Designing a minibinder against Omega-protein

The target is Omega-protein from Enterobacteriaceae, or possibly a single domain of it. The site spans several strands and their neighboring loops, where a patch of phenylalanines and alanines sits among positively charged arginines and lysines.

Target sequence: MRKIRCLFVLRDGAAGVFLAANTFPKSRETRAPLVEELLSLPRPSAGKNCVILADAPQQDPEGNKTMVRFSRKTKQQYVSSEKDGKATGWSAFYVDGKWVEGKK

The starting design is a helical minibinder of 94 residues: NPPPVPVEEYYNLDYDAQVIMDFIDEAIEKESLEDMKIAYKDAKELMRKVEEVEKRADPNDPYLKDLMKVLKELKKKLRKMMKESKKVIRRLLQ

Predicted complex (target, then binder):
């Protein structure tokens, strides 16, 4: 949906992996990446979190695309899906080396 | 002058602030005192990190100026959240 003129750069910060416009802060656009975007980006500086997230489900059971999220309660990244800009209620978490639907 | 601040620190702090502000909005909507407490703690830690950046940064750095604008927005959301928390607490004390 939000296609713009600038390239995005993958970053890993306190709120986990995210995309930032390469012209930041002139363009302050940042967003959570889709899981599929992690596979299509070069990963030379991506940490182990980016590798783990890239292995997450790319779609929920309904076929909606998944995206990287961050939980303030657990301080963990997870994935969830949206449909028409609204959360579907579906999520998955990385537990003991596997991606598992629902809460940890 | 102090050592330059890597651009990556500015990116990371800005995004962290955005996520915290979204969480504040959610905590207010849910009237969750627990989430408000988490949000307050995270926001205070971010403010501390911004203060450390401010000590090292060139005071005329445009990245710093934009970061300070984000900090103003965060402080405004925190004030709103604190007002809402008082309303929730008053309700519980009845």
């Amino acid at each position: 949906m939000r296609k713009i003129r600038c390239l995005f750069v993958l970053r890993d910060g306190a709120a986990g992996v995210f995309l930032a416009a390469n012209t930041f802060p002139k363009s302050r656009e940042t967003r959570a990446p889709l899981v599929e975007e992690l596979l299509s980006l070069p990963r030379p500086s991506a940490g182990k979190n980016c590798v783990i997230l890239a292995d997450a489900p790319q779609q929920d059971p309904e076929g909606n695309k998944t995206m990287v999220r961050f939980s303030r309660k657990t301080k963990q990244q997870y994935v969830s899906s949206e449909k028409d800009g609204k959360a579907t209620g579906w999520s998955a978490f990385y537990v003991d080396g596997k991606w598992v639907e629902g809460k940890k | 002058n102090p050592p330059p601040v890597p651009v990556e620190e500015y990116y990371n702090l800005d995004y962290d602030a955005q996520v915290i502000m979204d969480f504040i909005d959610e905590a207010i909507e849910k009237e969750s005192l627990e989430d408000m407490k988490i949000a307050y703690k995270d926001a205070k830690e971010l403010m501390r990190k911004v203060e450390e950046v401010e000590k090292r940064a060139d005071p005329n750095d445009p990245y710093l100026k934009d970061l300070m604008k984000v900090l103003k927005e965060l402080k405004k959301k925190l004030r709103k959240m604190m007002k809402e928390s008082k309303k929730v607490i008053r309700r519980l004390l009845q």

Every structure here is computed, and every effect reflects how a structure prediction model rates the interface, with nothing measured in a lab.

At the start, the binder's first helix makes most of the contacts, laying Tyr11 and Tyr15 against the target's nonpolar patch. Its second helix faces target Arg72, Lys73 and Lys75, while its third touches target Pro25. All mutations are in the binder, and each mutant is built on and compared with the current lead, the best design so far.

Ile38→Tyr, in the second helix, has lower predicted affinity than the starting design. The isoleucine rests against target Arg72 and Lys73, whose long side chains offer nonpolar surface beneath their charged tips. With tyrosine, the model cannot place the binder confidently. The ring may be too bulky for this spot.

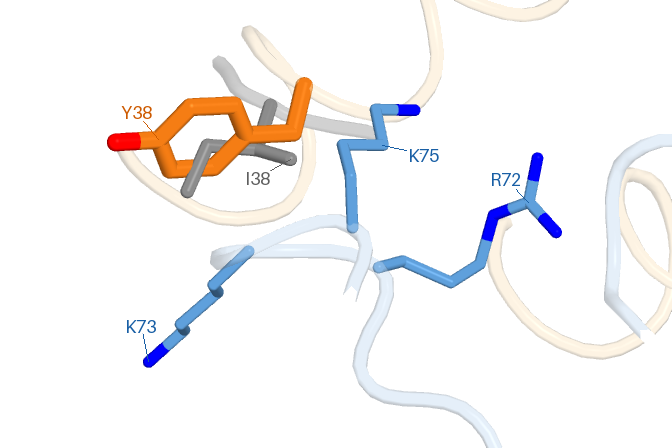
Ile38→Tyr beside target Arg72, Lys73 and Lys75, with the old side chain in gray, the new one in orange and the target's residues in blue. Only one of the repeated predictions is pictured each time, with dashes for its possible hydrogen bonds; the text counts only contacts that most of the models share.

The affinity of the Asp42→Gln mutant is predicted to sink below that of the current lead. One turn further along the second helix, Asp42 forms salt bridges with target Arg72 and Lys75. Glutamine can hydrogen bond but has no charge, which may be why the mutant finds no reliable docking position.

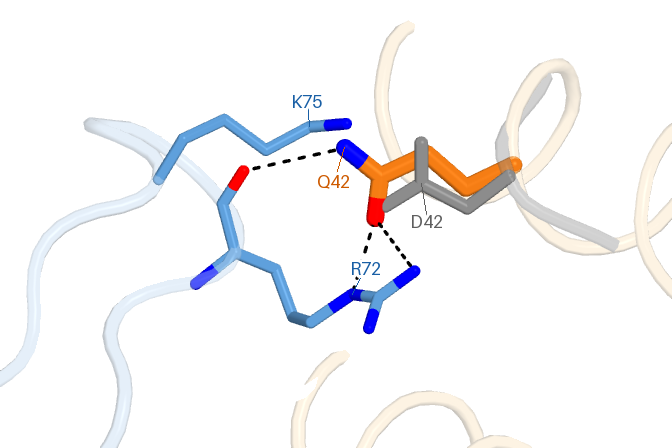
Asp42→Gln with target Arg72 and Lys75.

Comparing Asp16→Tyr with the current lead, the advantage in modelled binding goes to the lead. Asp16 reaches from the first helix to pair with the same target Arg72. The mutant's placement is uncertain, so either the lost charge or the added bulk could be responsible.

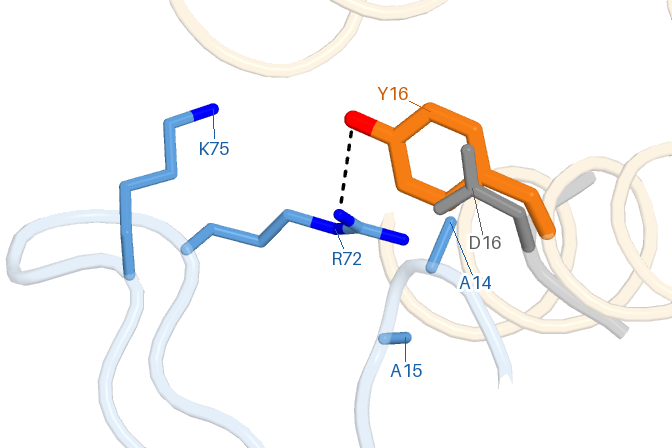
Asp16→Tyr near target Ala14, Ala15, Arg72 and Lys75.

According to the model, Asp14→Asn together with Val50→Ala moves binding neither up nor down. In the first helix, Asn14 keeps the aspartate's contact with target Phe24 but gives up its salt bridge to target Arg28. Binder position 50, in the second helix, has no consistent target contact either way. This salt bridge appears dispensable, and the lead stays as it is.

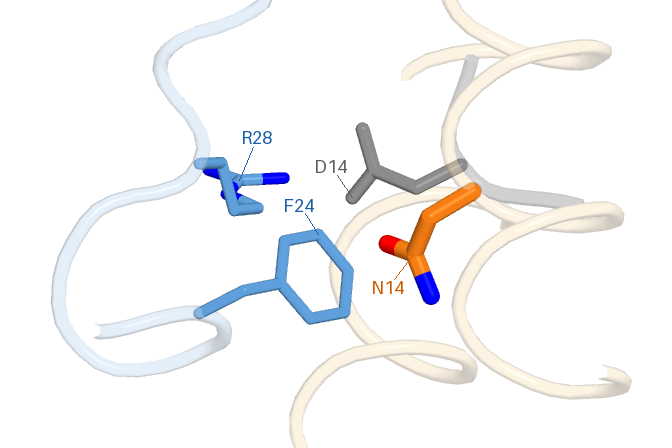
Asp14→Asn with target Phe24 and Arg28.

Asp35→Trp brings a predicted loss of affinity. The aspartate, in the second helix, pairs with target Lys73, and the tryptophan mutant yields no trustworthy complex. A large neutral ring is probably a poor substitute for an acid beside that lysine.

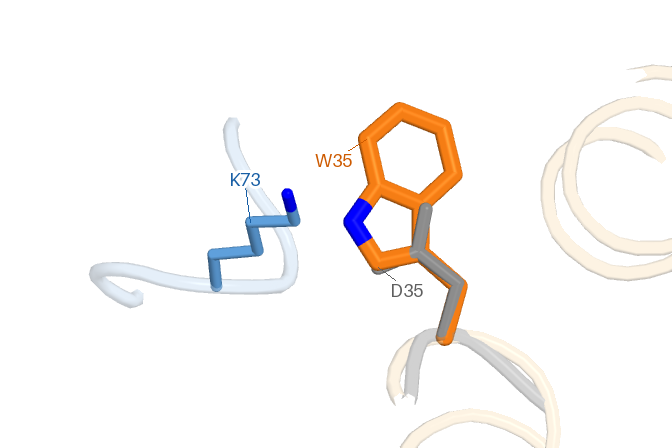
Asp35→Trp near target Lys73, with the mutant laid onto the earlier design's pose.

Asp66→His, in the third helix, has higher predicted affinity than the current lead. Where the aspartate touches target Pro25, the histidine lies against target Arg28, plausibly because a ring suits arginine's flat end group. Contacts shift on the first helix too. Binder Tyr11 leaves target Phe24 for Phe18 and Ala20 and hydrogen bonds to the backbone of target Ala21, while binder Asp14 lets go of target Phe24 and Arg28. The gain may come from this wider resettling. The mutant becomes the current lead.

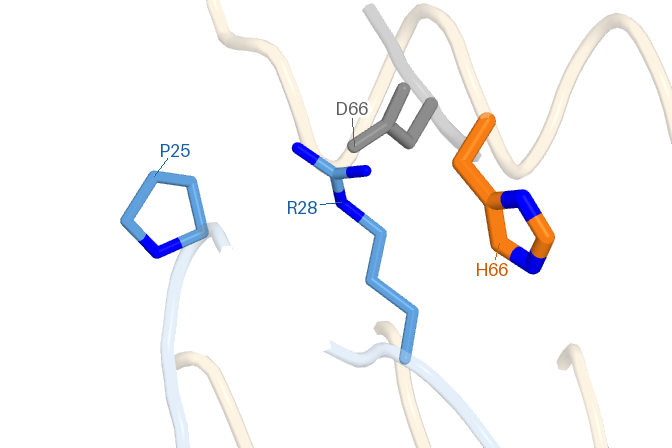
Asp66→His with target Pro25 and Arg28.

With Pro62→Val, affinity is expected to fall below the current lead's. This third-helix proline touches target Phe24, whereas valine touches target Pro25, and binder Tyr11 and His66 pick up contacts with Phe24. These exchanges do not clearly explain the decline, though proline's rigid backbone might help position the helix.

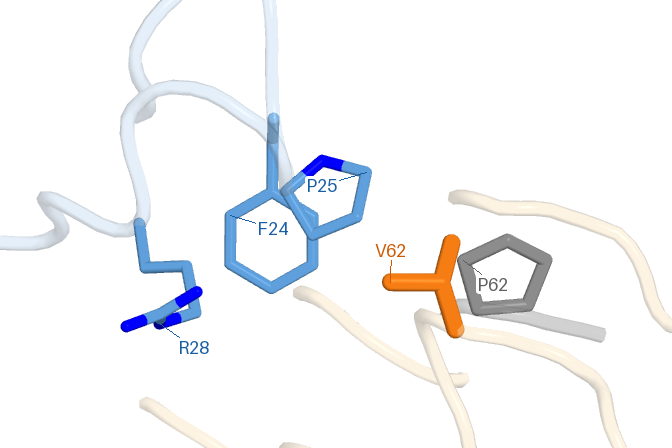
Pro62→Val near target Phe24, Pro25 and Arg28.

Between Tyr15→Leu and the current lead, predicted binding favors the lead by a wide margin. From the first helix, Tyr15 spreads across target Ala15, Phe18, Thr30, Arg31 and Ala32. With leucine, no convincing bound arrangement emerges. Being hydrophobic is apparently not enough here, and the reach and flat face of tyrosine may be what matters.

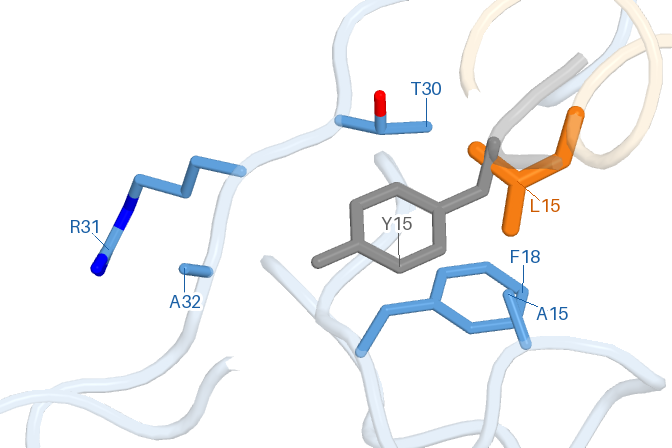
Tyr15→Leu among target Ala15, Phe18, Thr30, Arg31 and Ala32.

After Val70→Asp, modelled binding moves sharply upward. The valine, in the third helix, has no lasting contact with the target, but aspartate lies against target Arg28 and forms a salt bridge with it. Elsewhere, binder Val7 and Tyr11 gain contact with target Phe24, and binder Glu8 settles against target Arg11. Binder Pro62 parts from target Phe24, as does binder His66 from target Arg28. Giving that arginine an opposite charge from a previously idle position is the likely benefit, and Asp70 joins His66 in the current lead.

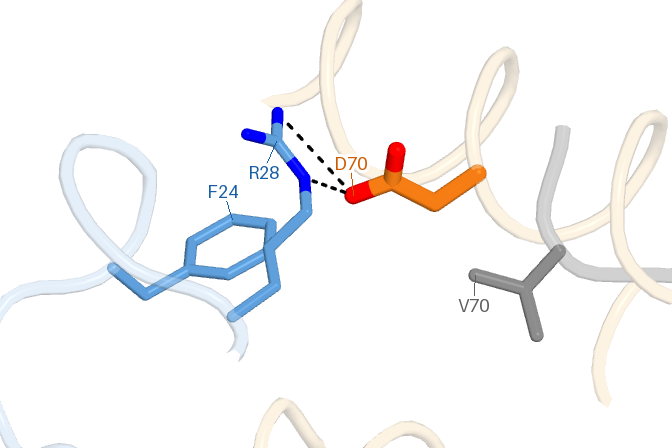
Val70→Asp with target Phe24 and Arg28, the old binder laid onto the new pose.

Tyr11→Trp combined with Tyr15→Val gives a large predicted loss of affinity. In the lead, binder Tyr11 touches target Arg11, Phe18, Ala20, Phe24, Arg28 and Thr30, and hydrogen bonds to the target backbone at Ala21 and Ser27. Binder Tyr15 covers target Ala15, Phe18, Thr30 and Arg31. The double mutant cannot be docked with confidence. Given the leucine result, losing Tyr15 could be enough, so the tryptophan cannot be judged separately.

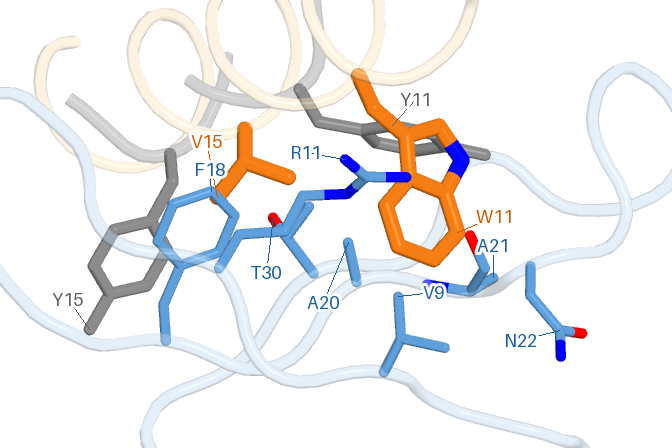
Tyr11→Trp and Tyr15→Val near target Arg11, Phe18, Ala20, Ala21 and Thr30, with the mutant laid onto the earlier design's pose.

The mutant with Tyr11→Phe and Asn12→Asp has higher computed affinity than the current lead. Phenylalanine gives up tyrosine's hydrogen bonds and its contact with target Arg11, but stays among target Phe18, Ala20, Phe24, Arg28 and Thr30. Next door on the first helix, Asp12 trades asparagine's contact with target Phe18 for one with Gly13 and a hydrogen bond to the backbone of target Ala14. The hydroxyl at binder position 11 seems unnecessary in this setting, but neither mutation can be credited alone. Both are carried forward.

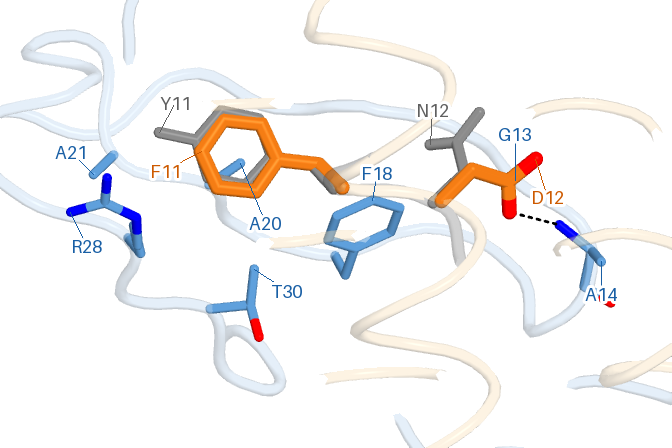
Tyr11→Phe and Asn12→Asp with target Gly13, Ala14, Phe18, Ala20, Arg28 and Thr30.

The Phe11→Met mutant's affinity is predicted to drop below the current lead's. Of the ring's partners on the target, methionine keeps Ala20 and Thr30 and loses Phe18, Phe24 and Arg28. Binder Asp12 exchanges its backbone hydrogen bond for a salt bridge to target Arg11 and contact with target Phe18, while binder His66 and Leu67 come away from target Phe24. A slim, flexible chain seems unable to fill the space as a phenyl ring does.

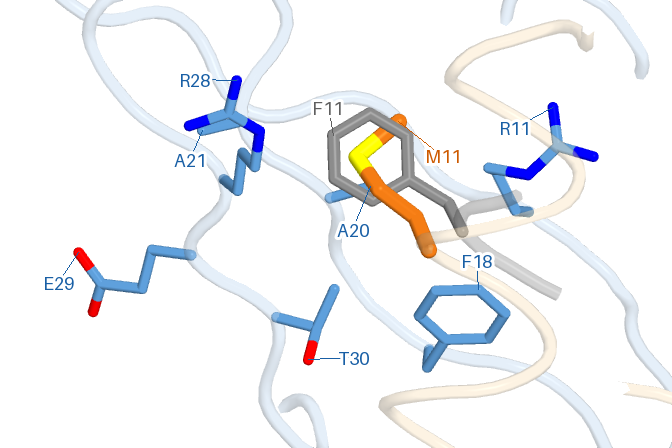
Phe11→Met among target Arg11, Phe18, Ala20, Arg28 and Thr30.

Tyr63→Phe against the current lead is a tie in predicted binding. The third-helix tyrosine has no stable target contact in the lead. Phenylalanine reaches target Phe24, but binder His66 loses that same partner, so the changes may cancel. The mutation is not kept.

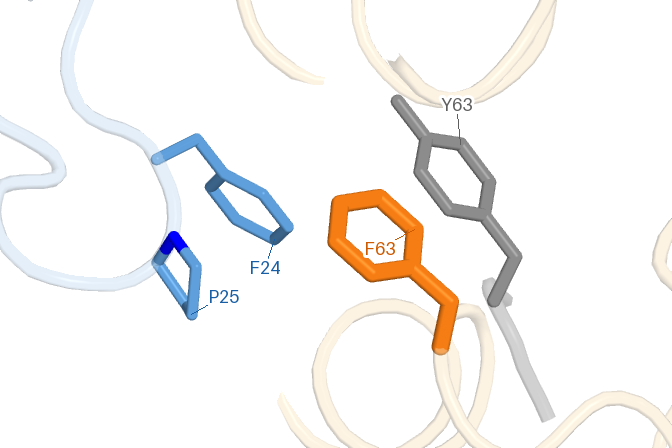
Tyr63→Phe beside target Phe24 and Pro25.

In the model, Lys65→Arg shifts binding in neither direction. Neither side chain engages the target steadily from this third-helix position, which fits the result. Binder Tyr15 gains target Ala32 and binder His66 loses target Phe24, and the lead is unchanged.

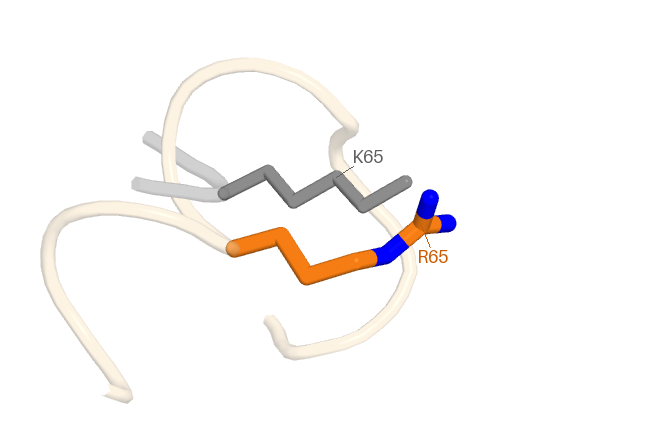
Lys65→Arg, with no target residue close enough to be drawn.

Glu8→Lys plus Leu67→Trp leaves predicted affinity about even. On the first helix, Lys8 still touches target Arg11, but a salt bridge becomes a meeting of like charges. On the third, tryptophan only grazes target Phe24, where leucine sits against it. Both changes look unfavorable, so the contacts do not explain the tie. Neither is carried forward.

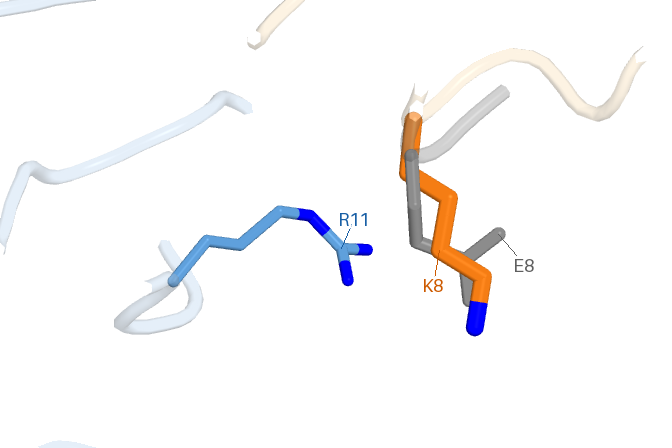
Glu8→Lys next to target Arg11.

Lys83→Arg has a predicted affinity similar to the current lead's. The swap preserves the charge at a third-helix position where neither residue holds a contact with the target, so there is probably little for it to change. The lead keeps its lysine.

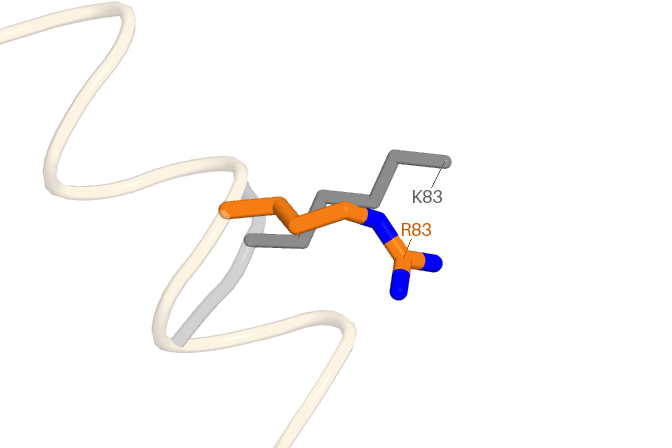
Lys83→Arg, with no target residue near enough to appear.

With Asp14→Lys and Val19→Asn, both in the first helix, affinity is expected to rise above the current lead's. Asp14 by now only brushes target Arg28 and Thr30, while the longer lysine lies against both, perhaps using its hydrocarbon stem despite sharing arginine's charge. Asn19 keeps valine's contact with target Ala15, loses target Phe70 and adds a hydrogen bond to target Arg72. Binder Tyr10, Asp16 and His66 gain contacts with target Phe24, Ala14 and Arg28, respectively. Binder Val7 leaves target Phe24, and binder Glu8 loses its contact and salt bridge with target Arg11. Either mutation could account for the gain, and both are kept.

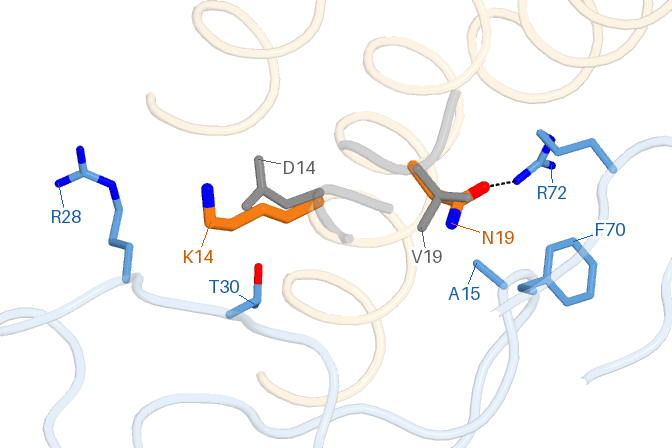
Asp14→Lys and Val19→Asn with target Ala15, Arg28, Thr30, Phe70 and Arg72.

This mutant is the best design overall, carrying Tyr11→Phe, Asn12→Asp, Asp14→Lys, Val19→Asn, Asp66→His and Val70→Asp. Its interface is modelled with confidence, and its predicted binding is far better than the starting design's.

Final sequence: NPPPVPVEEYFDLKYDAQNIMDFIDEAIEKESLEDMKIAYKDAKELMRKVEEVEKRADPNDPYLKHLMKDLKELKKKLRKMMKESKKVIRRLLQ

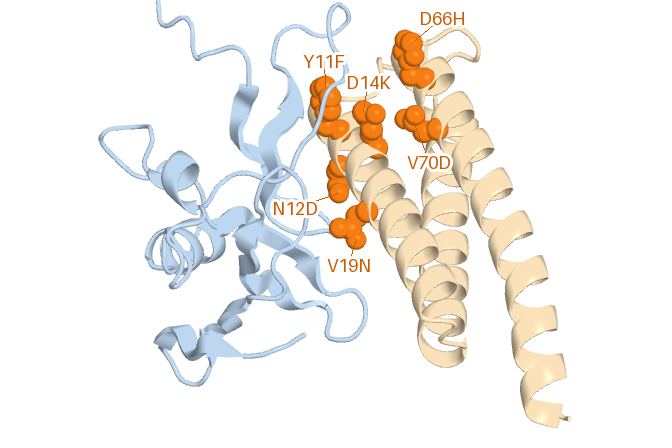
The whole final complex, with the target in pale blue, the binder in pale orange and the side chains that differ from the start as orange spheres.

For this target, the predictions favor aromatic rings on the nonpolar patch and acids facing the basic residues around it. The rings belong at binder positions 11 and 15: phenylalanine or tyrosine at 11, against target Phe18, Ala20 and Phe24, and tyrosine at 15, against target Ala15, Phe18 and Thr30. Toward target Arg72, Lys73 and Lys75, they favor aspartates at binder positions 16, 35 and 42, with a compact hydrophobic isoleucine at 38.

Near the target loop bearing Phe24 and Arg28, the favored binder residues are Pro62, His66 and Asp70. Asp70 gives the largest predicted step up, although its salt bridge to target Arg28 does not appear among the final design's contacts. Binder Asp12 and Asn19 offer hydrogen bonds and Lys14 offers reach, but each is supported only as half of a double mutation.

The predictions argue against nonaromatic replacements for the two central rings, neutral replacements for binder Asp16, Asp35 or Asp42, and a bulky ring at position 38. They offer no reward for conservative swaps away from the interface. Nor do they value every salt bridge equally: those first made by binder Glu8 and Asp14 are both absent from the best design.